# A minibinder for bacterial UDP-glucose 4-epimerase

The target is bacterial UDP-glucose 4-epimerase: MRKVLITGAAGQIGRSLRELLAGCYQFRCLDLKPISGADDVIIADITDFEAVSQAMDGVDGVIHLASNPDVQQPWEDVYRGGIAGTYNVFEAARRVGIKQLIYASSNHVSGWREVVGESHITPEMVVRPDSLYGVGKAFGEALAQFFVDQYGMSIICLRIGSFLPYPNSDRSLKTWCSPRDLAQLVQKSLDHQDLGFQIFYGVSNNTNRIWNIDNARQLIDYQPQDNAELNYITDKPNV

The starting binder is: GLTFDDFWTLYRYRFALRRVHGPDPNSDDIDDEEDEELESLDEDENFARILKAGLMTEEELEHYRRLR

Predicted starting complex, target first:
Amino acid sequence: MRKVLITGAAGQIGRSLRELLAGCYQFRCLDLKPISGADDVIIADITDFEAVSQAMDGVDGVIHLASNPDVQQPWEDVYRGGIAGTYNVFEAARRVGIKQLIYASSNHVSGWREVVGESHITPEMVVRPDSLYGVGKAFGEALAQFFVDQYGMSIICLRIGSFLPYPNSDRSLKTWCSPRDLAQLVQKSLDHQDLGFQIFYGVSNNTNRIWNIDNARQLIDYQPQDNAELNYITDKPNV
Amino acid sequence: GLTFDDFWTLYRYRFALRRVHGPDPNSDDIDDEEDEELESLDEDENFARILKAGLMTEEELEHYRRLR
């Protein structure tokens, strides 16, 4: 069973992946927060290059999730975690010879296309970030491309939609990525170790999906199982 | 060992319980102890609430029963 490092392992995505893929991989967890019940945990900041480097020992692949998830975060947070921290993770993996990395990018990399009402948005279109958060994620995608080309790594960037147990807003009806669909996408991405640089939208099979997933369907047989309209919940009183 | 569908069934049941008992299933504030409390309640009543809410099918709930 392959050993996979998850940065950001204490977050909602990290917890869900560790739980849903527990039968597939041995996970080493890296996060600022402690994780009860996990066997292999390193409490560290990704801006600490030495700690990140030590976390790579004996690891076969990396899932890099660690990020401040606030879309409205100030530039300082984007620079520190999104840029400097992401570089540390990529570089530490490269130095120890880890070939495979899954990078948690974001739909916000193309978010301005959604703002202006585009549909059928593809991974190949020029990035149009809607935020400094999206700019930081676009940096990570560019870094991934460089590490693939320069060092022969295989790095799949996931532009993750709205990751929630249940969709609960008009936007999430279009953008929802269910826990099992993200877990499938990650598992299938990890099982294809030689795809070079790829960008996949992480989104469920929503009726009004705005992002194209044909490349993930063709390259890794991604088959999202959930539709936001069949899982939508509301808090409105029934009076 | 457990399959992916087994882990998904366990995962889905936990969040369905949150939904039918009132906690926000999307909240990051709910910890393992709170989930364990919900899971310790009367299983037949939990199944009935989940079925009524349409969150899992009878077949999915029977799958959960075999796993626990």

All structures and effects on binding described here are computed estimates, plausible but not measured.

## Tyrosine in place of Asn26

The first variant carries tyrosine in place of the binder's Asn26, and its predicted binding is far weaker than that of the starting design. Asn26, in a loop, rests against the target's Leu164 and hydrogen-bonds to the backbone of target Tyr166. With tyrosine, no reliable bound arrangement emerges. A short amide probably reaches that backbone in a way a bulky ring cannot. The starting sequence remains the working design.

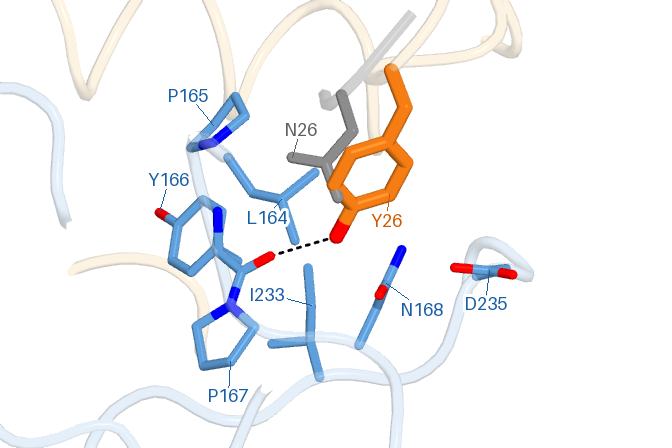
Tyrosine (orange) in place of Asn26 (gray), with target residues including Leu164, Pro165 and Tyr166 in blue. The close-ups each come from a single predicted structure, whose polar contacts are dashed; the text goes by what most predictions agree on, which may be fewer bonds.

## Valine in place of Phe4

The predicted effect of valine in place of Phe4 is reduced target engagement. From the binder's first helix, Phe4 lies against the target's Leu20, Leu21, Arg180 and Ala183. Valine only grazes the leucines, Cys24 and Gln187, and elsewhere binder Ala16 loses its backbone hydrogen bond to target Tyr166. Valine seems too small to cover this largely nonpolar patch, and Phe4 stays.

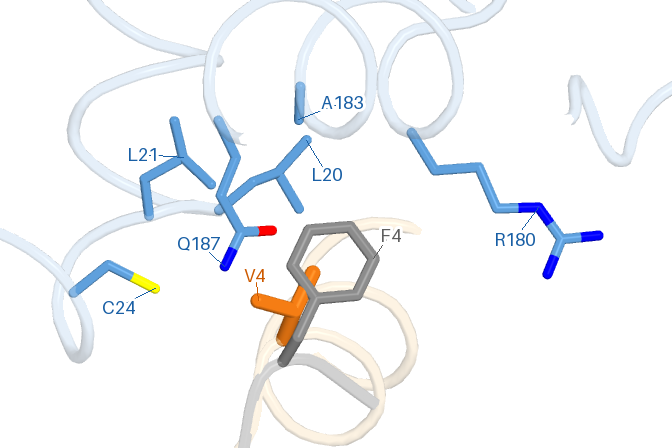
Valine in place of Phe4, near the target's Leu20, Leu21, Arg180 and Ala183.

## Proline in place of Arg19, lysine in place of Pro25

Here is what proline in place of Arg19 and lysine in place of Pro25 do together: they sharply lower predicted affinity. In the working design, Arg19 touches the target's Ile233 and hydrogen-bonds to its Thr234 backbone, while Pro25 leans on target Tyr166. The variant cannot be placed with confidence and is dropped. Proline may disrupt the first helix, or lysine may loosen the loop, but their effects cannot be separated.

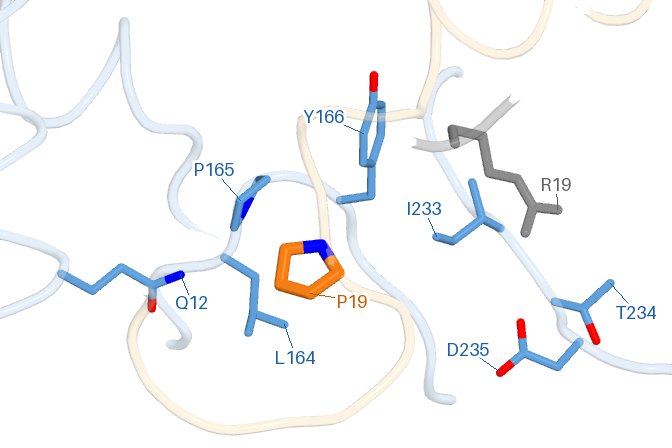
Proline in place of Arg19, overlaid on the earlier pose near the target's Tyr166, Ile233 and Thr234.

## Leucine in place of Arg19

This variant has leucine in place of Arg19, and its modelled binding is weaker than the working design's. Leucine keeps the contact with target Ile233, but its side chain cannot hydrogen-bond to the neighbouring Thr234 backbone. Binder Leu55 also loses touch with target Tyr166. Nonpolar contact with Ile233 alone appears not to replace what the longer, polar arginine offers, so Arg19 stays.

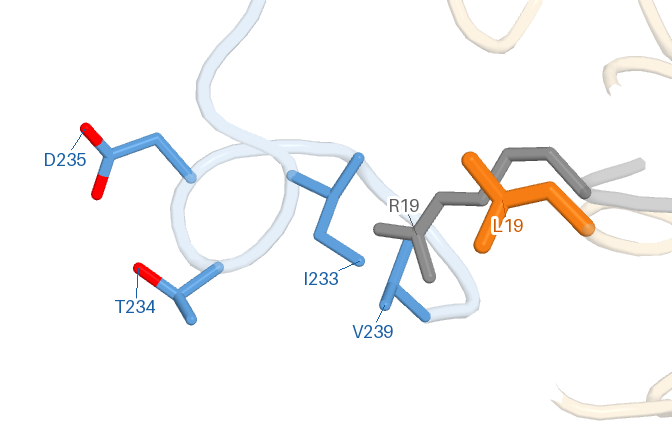
Leucine in place of Arg19, beside the target's Ile233, Thr234, Asp235 and Val239.

## Isoleucine in place of Asn26, arginine in place of Asp28

The computed effect of isoleucine in place of Asn26 and arginine in place of Asp28 is greatly reduced engagement, with no dependable complex. Isoleucine lacks the amide that bonds to the backbone of target Tyr166. Asp28 forms a salt bridge with target Arg15, where arginine would bring a like charge. Either loop change could account for the loss, and neither is kept.

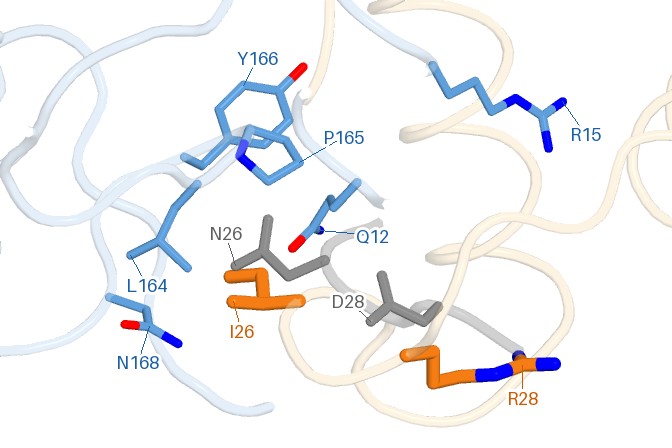
Isoleucine in place of Asn26 and arginine in place of Asp28, near the target's Arg15, Leu164 and Tyr166.

## Glycine in place of Leu55

Glycine in place of Leu55 lowers expected affinity steeply. Leu55 reaches from a binder loop to the target's Tyr166, whereas the glycine variant finds no well-defined position on the target. Removing the side chain probably uncovers part of that aromatic residue and makes the loop more flexible. Leucine is retained.

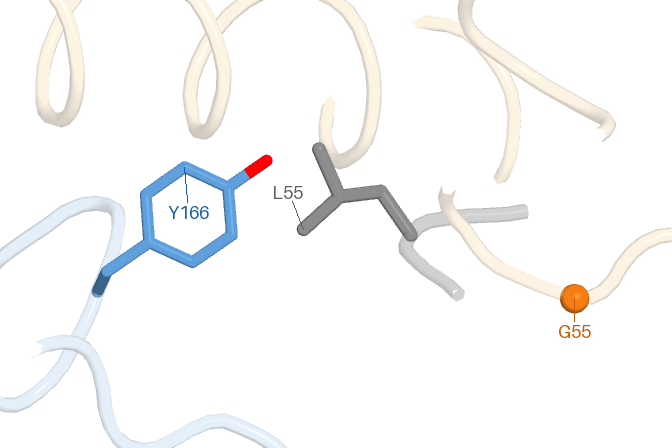
Glycine in place of Leu55, overlaid on the earlier pose beside the target's Tyr166.

## Tyrosine in place of Asp32

Here the variant bears tyrosine in place of Asp32, and its binding is predicted to be much weaker. Asp32, in the binder's second helix, only brushes the target's Ser36, yet the variant has no trustworthy bound structure. So slight a contact does not explain the loss. The working design is unchanged.

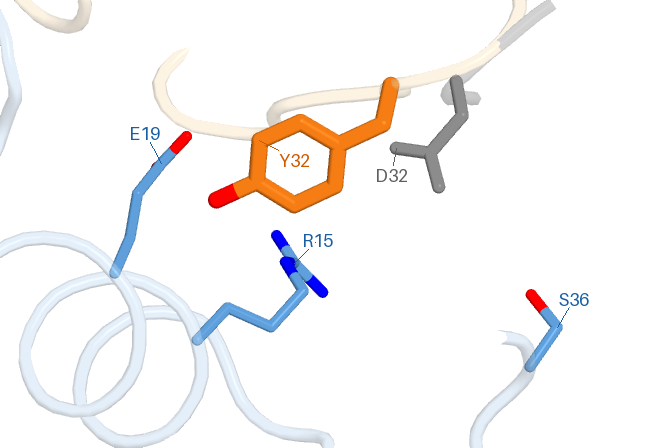
Tyrosine in place of Asp32, overlaid on the earlier pose near the target's Arg15, Glu19 and Ser36.

## Tyrosine in place of Phe7

The predicted effect of tyrosine in place of Phe7 is improved engagement. Either ring extends from the first helix onto the target's Leu20, Ala22 and Gly23, so the aromatic packing survives. The added hydroxyl shows no new hydrogen bond, and binder Phe15 loses contact with target Tyr166, leaving the gain unexplained. This variant becomes the working design.

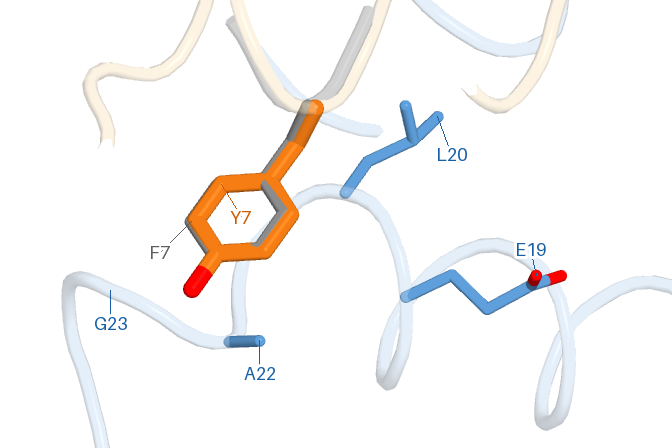
Tyrosine in place of Phe7, with the target's Glu19, Leu20, Ala22 and Gly23.

## Phenylalanine in place of Ala16

Here is what phenylalanine in place of Ala16 does: it greatly lowers computed affinity. Ala16, in the first helix, hydrogen-bonds through its backbone to the target's Tyr166. Such a close approach probably leaves no room for a large ring, although the variant's placement is too uncertain to show a clash. Alanine stays.

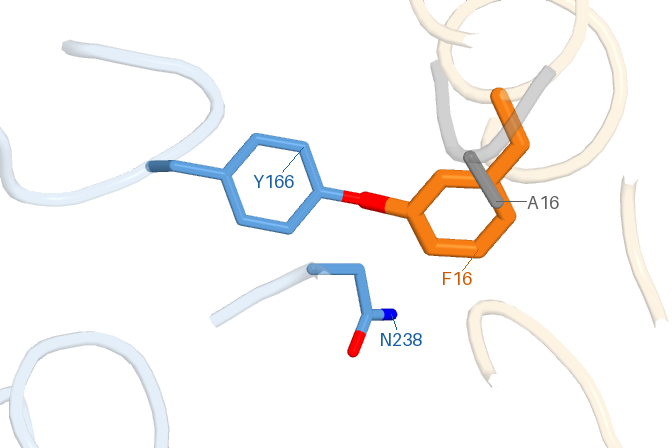
Phenylalanine in place of Ala16, near the target's Tyr166 and Asn238.

## Proline in place of Arg49

With proline in place of Arg49, modelled binding is far weaker, and no convincing complex forms. Arg49 sits in the binder's third helix and makes no lasting contact with the target. Proline lacks the backbone amide hydrogen that a helix relies on, so the damage is plausibly to the binder's own fold. The change is discarded.

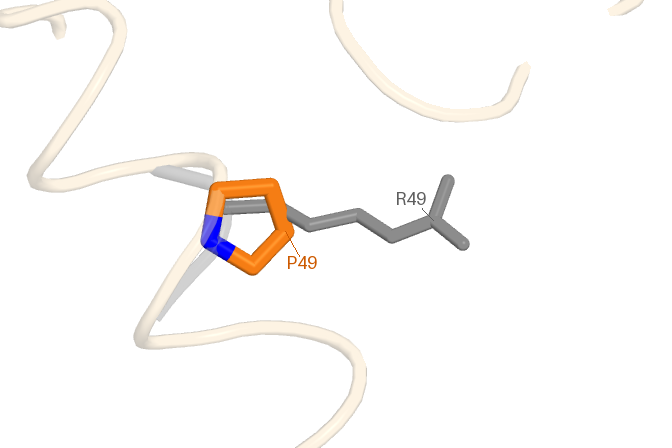
Proline in place of Arg49, overlaid on the earlier pose, with no target residue near enough to draw.

## Methionine in place of Phe15, tyrosine in place of Arg19

The joint effect of methionine in place of Phe15 and tyrosine in place of Arg19 is improved predicted engagement. Phe15 touches the target's Pro165, while the more flexible methionine reaches its Tyr166 as well. Arg19 by now lies against target Ile233 and Pro237, and tyrosine preserves that packing but gives up the hydrogen bond to the Thr234 backbone.

Binder Asn26 also gains contact with target Pro165 and a backbone hydrogen bond to target Gln12, although binder Arg18 comes near the like charge of target Arg15. A closer overall fit may explain the gain, but neither change can be credited alone. Both enter the working design.

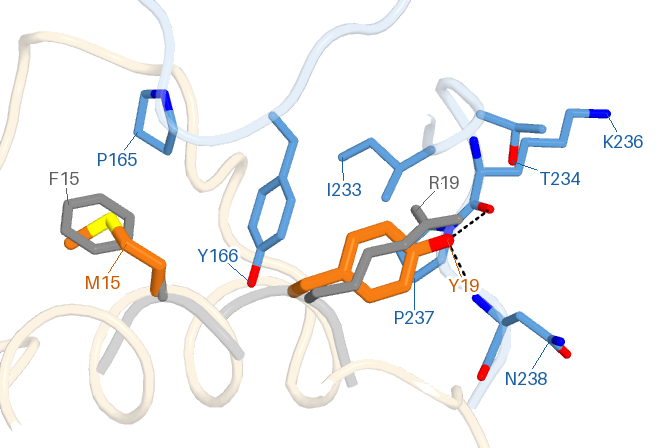
Methionine in place of Phe15 and tyrosine in place of Arg19, with the target's Pro165, Tyr166, Ile233 and Pro237.

## Glutamate in place of Ile30

Glutamate in place of Ile30 leaves predicted affinity about the same. Both loop residues rest against the target's Arg15, and glutamate adds a salt bridge. Binder Asp28 gains a backbone hydrogen bond and recovers its salt bridge to the same arginine, while binder Arg18 is no longer close to it. The cost of taking charged groups out of water may offset these attractions. Ile30 is kept.

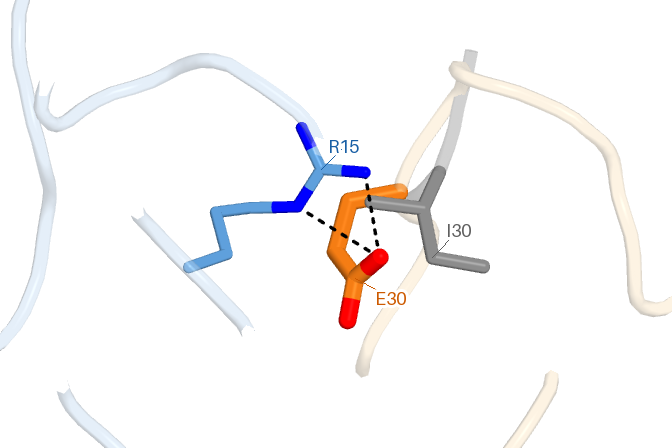
Glutamate in place of Ile30, beside the target's Arg15.

## Serine in place of Tyr19

This variant puts serine in place of Tyr19, and its expected binding is far weaker than the working design's. The tyrosine ring spans the target's Ile233 and Pro237. Serine is presumably too short to do so, and the binder's position becomes uncertain. Tyr19 stays.

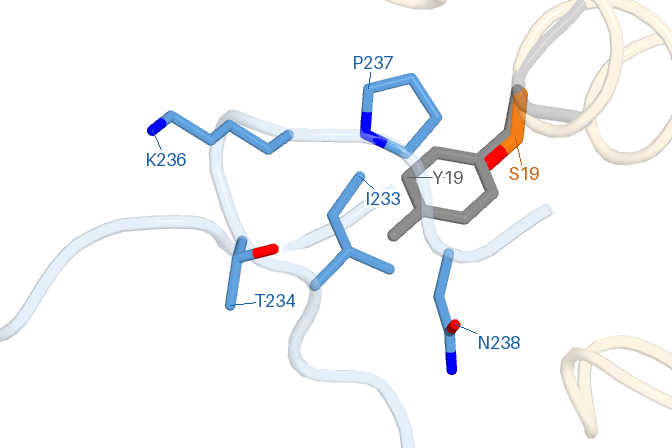
Serine in place of Tyr19, overlaid on the earlier pose near the target's Ile233, Thr234 and Pro237.

## Glutamate in place of Tyr19

The modelled effect of glutamate in place of Tyr19 is greatly reduced engagement, again without a reliable complex. Glutamate is longer than serine, but its carboxylate is likely a poor partner for the target's nonpolar Ile233 and Pro237, even with target Lys236 nearby. The working design keeps tyrosine.

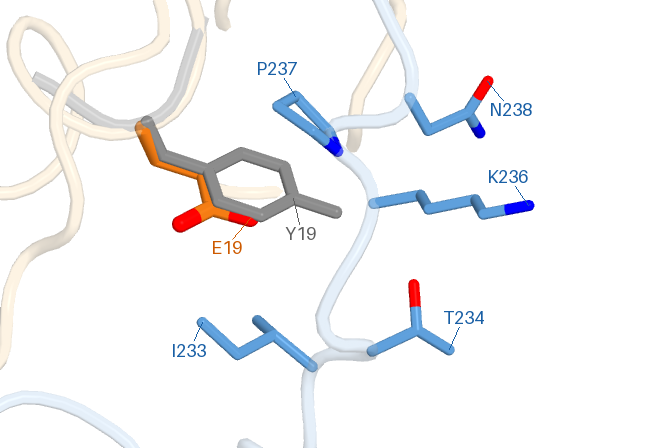
Glutamate in place of Tyr19, overlaid on the earlier pose near the target's Ile233, Lys236 and Pro237.

## Isoleucine in place of Pro23

Here is what isoleucine in place of Pro23 does: it raises predicted affinity. Neither loop residue makes a persistent target contact. However, binder Tyr19 gains a hydrogen bond to target Thr234, binder Pro25 reaches target Ile233, and binder Arg18 no longer sits near target Arg15. Releasing proline's backbone constraint may let the neighbouring residues settle more favorably. The change is carried forward.

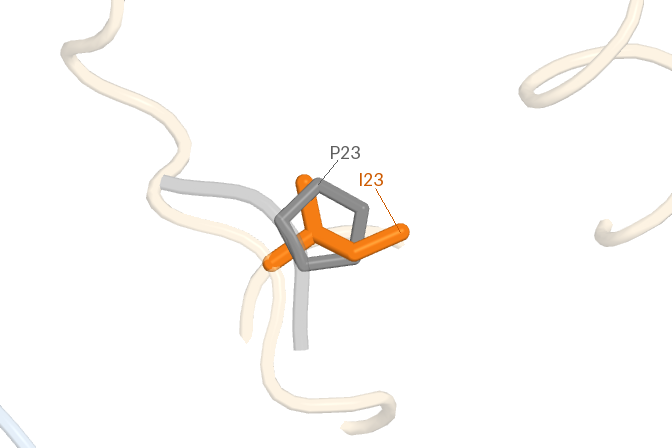
Isoleucine in place of Pro23, with no target residue near enough to draw.

## What the target wants from a binder

The best design combines Tyr7, Met15, Tyr19 and Ile23. Its interface is confidently modelled, and its predicted binding is far stronger than at the start.

Its sequence is: GLTFDDYWTLYRYRMALRYVHGIDPNSDDIDDEEDEELESLDEDENFARILKAGLMTEEELEHYRRLR

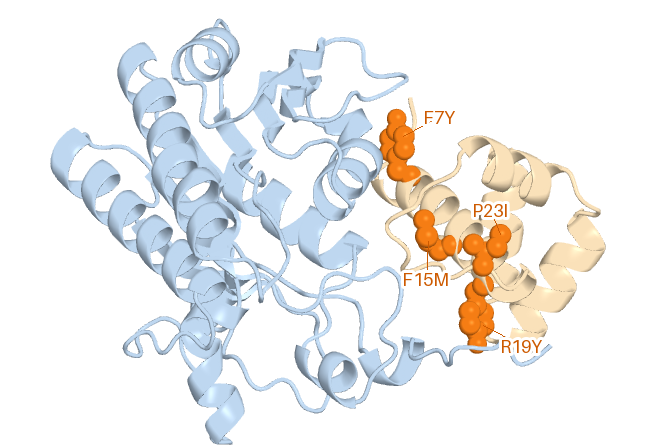
The whole final complex, with the target pale blue, the binder pale orange and the changed side chains as orange spheres.

The predictions favor a first helix that surrounds the target's Leu20 with aromatic side chains: Phe4, Tyr7, Trp8 and Tyr11. Phenylalanine fares better than valine at position 4, and tyrosine better than phenylalanine at 7. Binder Tyr11 also hydrogen-bonds to target Ser16, and binder Arg14 pairs with target Glu19, though positions 8, 11 and 14 are untested.

Around the target's Leu164 to Tyr166, the favored binder has a small residue at 16, a hydrogen-bonding asparagine at 26, and nonpolar contacts from Met15, Pro25 and Leu55. Against the target's Ile233 to Pro237, binder position 19 appears to need a large side chain that can both pack and donate a hydrogen bond, as tyrosine and arginine can. In the nearby binder loop, isoleucine is preferred to proline at 23.

The predictions argue against shrinking nonpolar anchors, putting rings at binder positions 16, 26 or 32, and introducing proline into helices. Extra salt bridges to the target's Arg15 bring no clear computed benefit.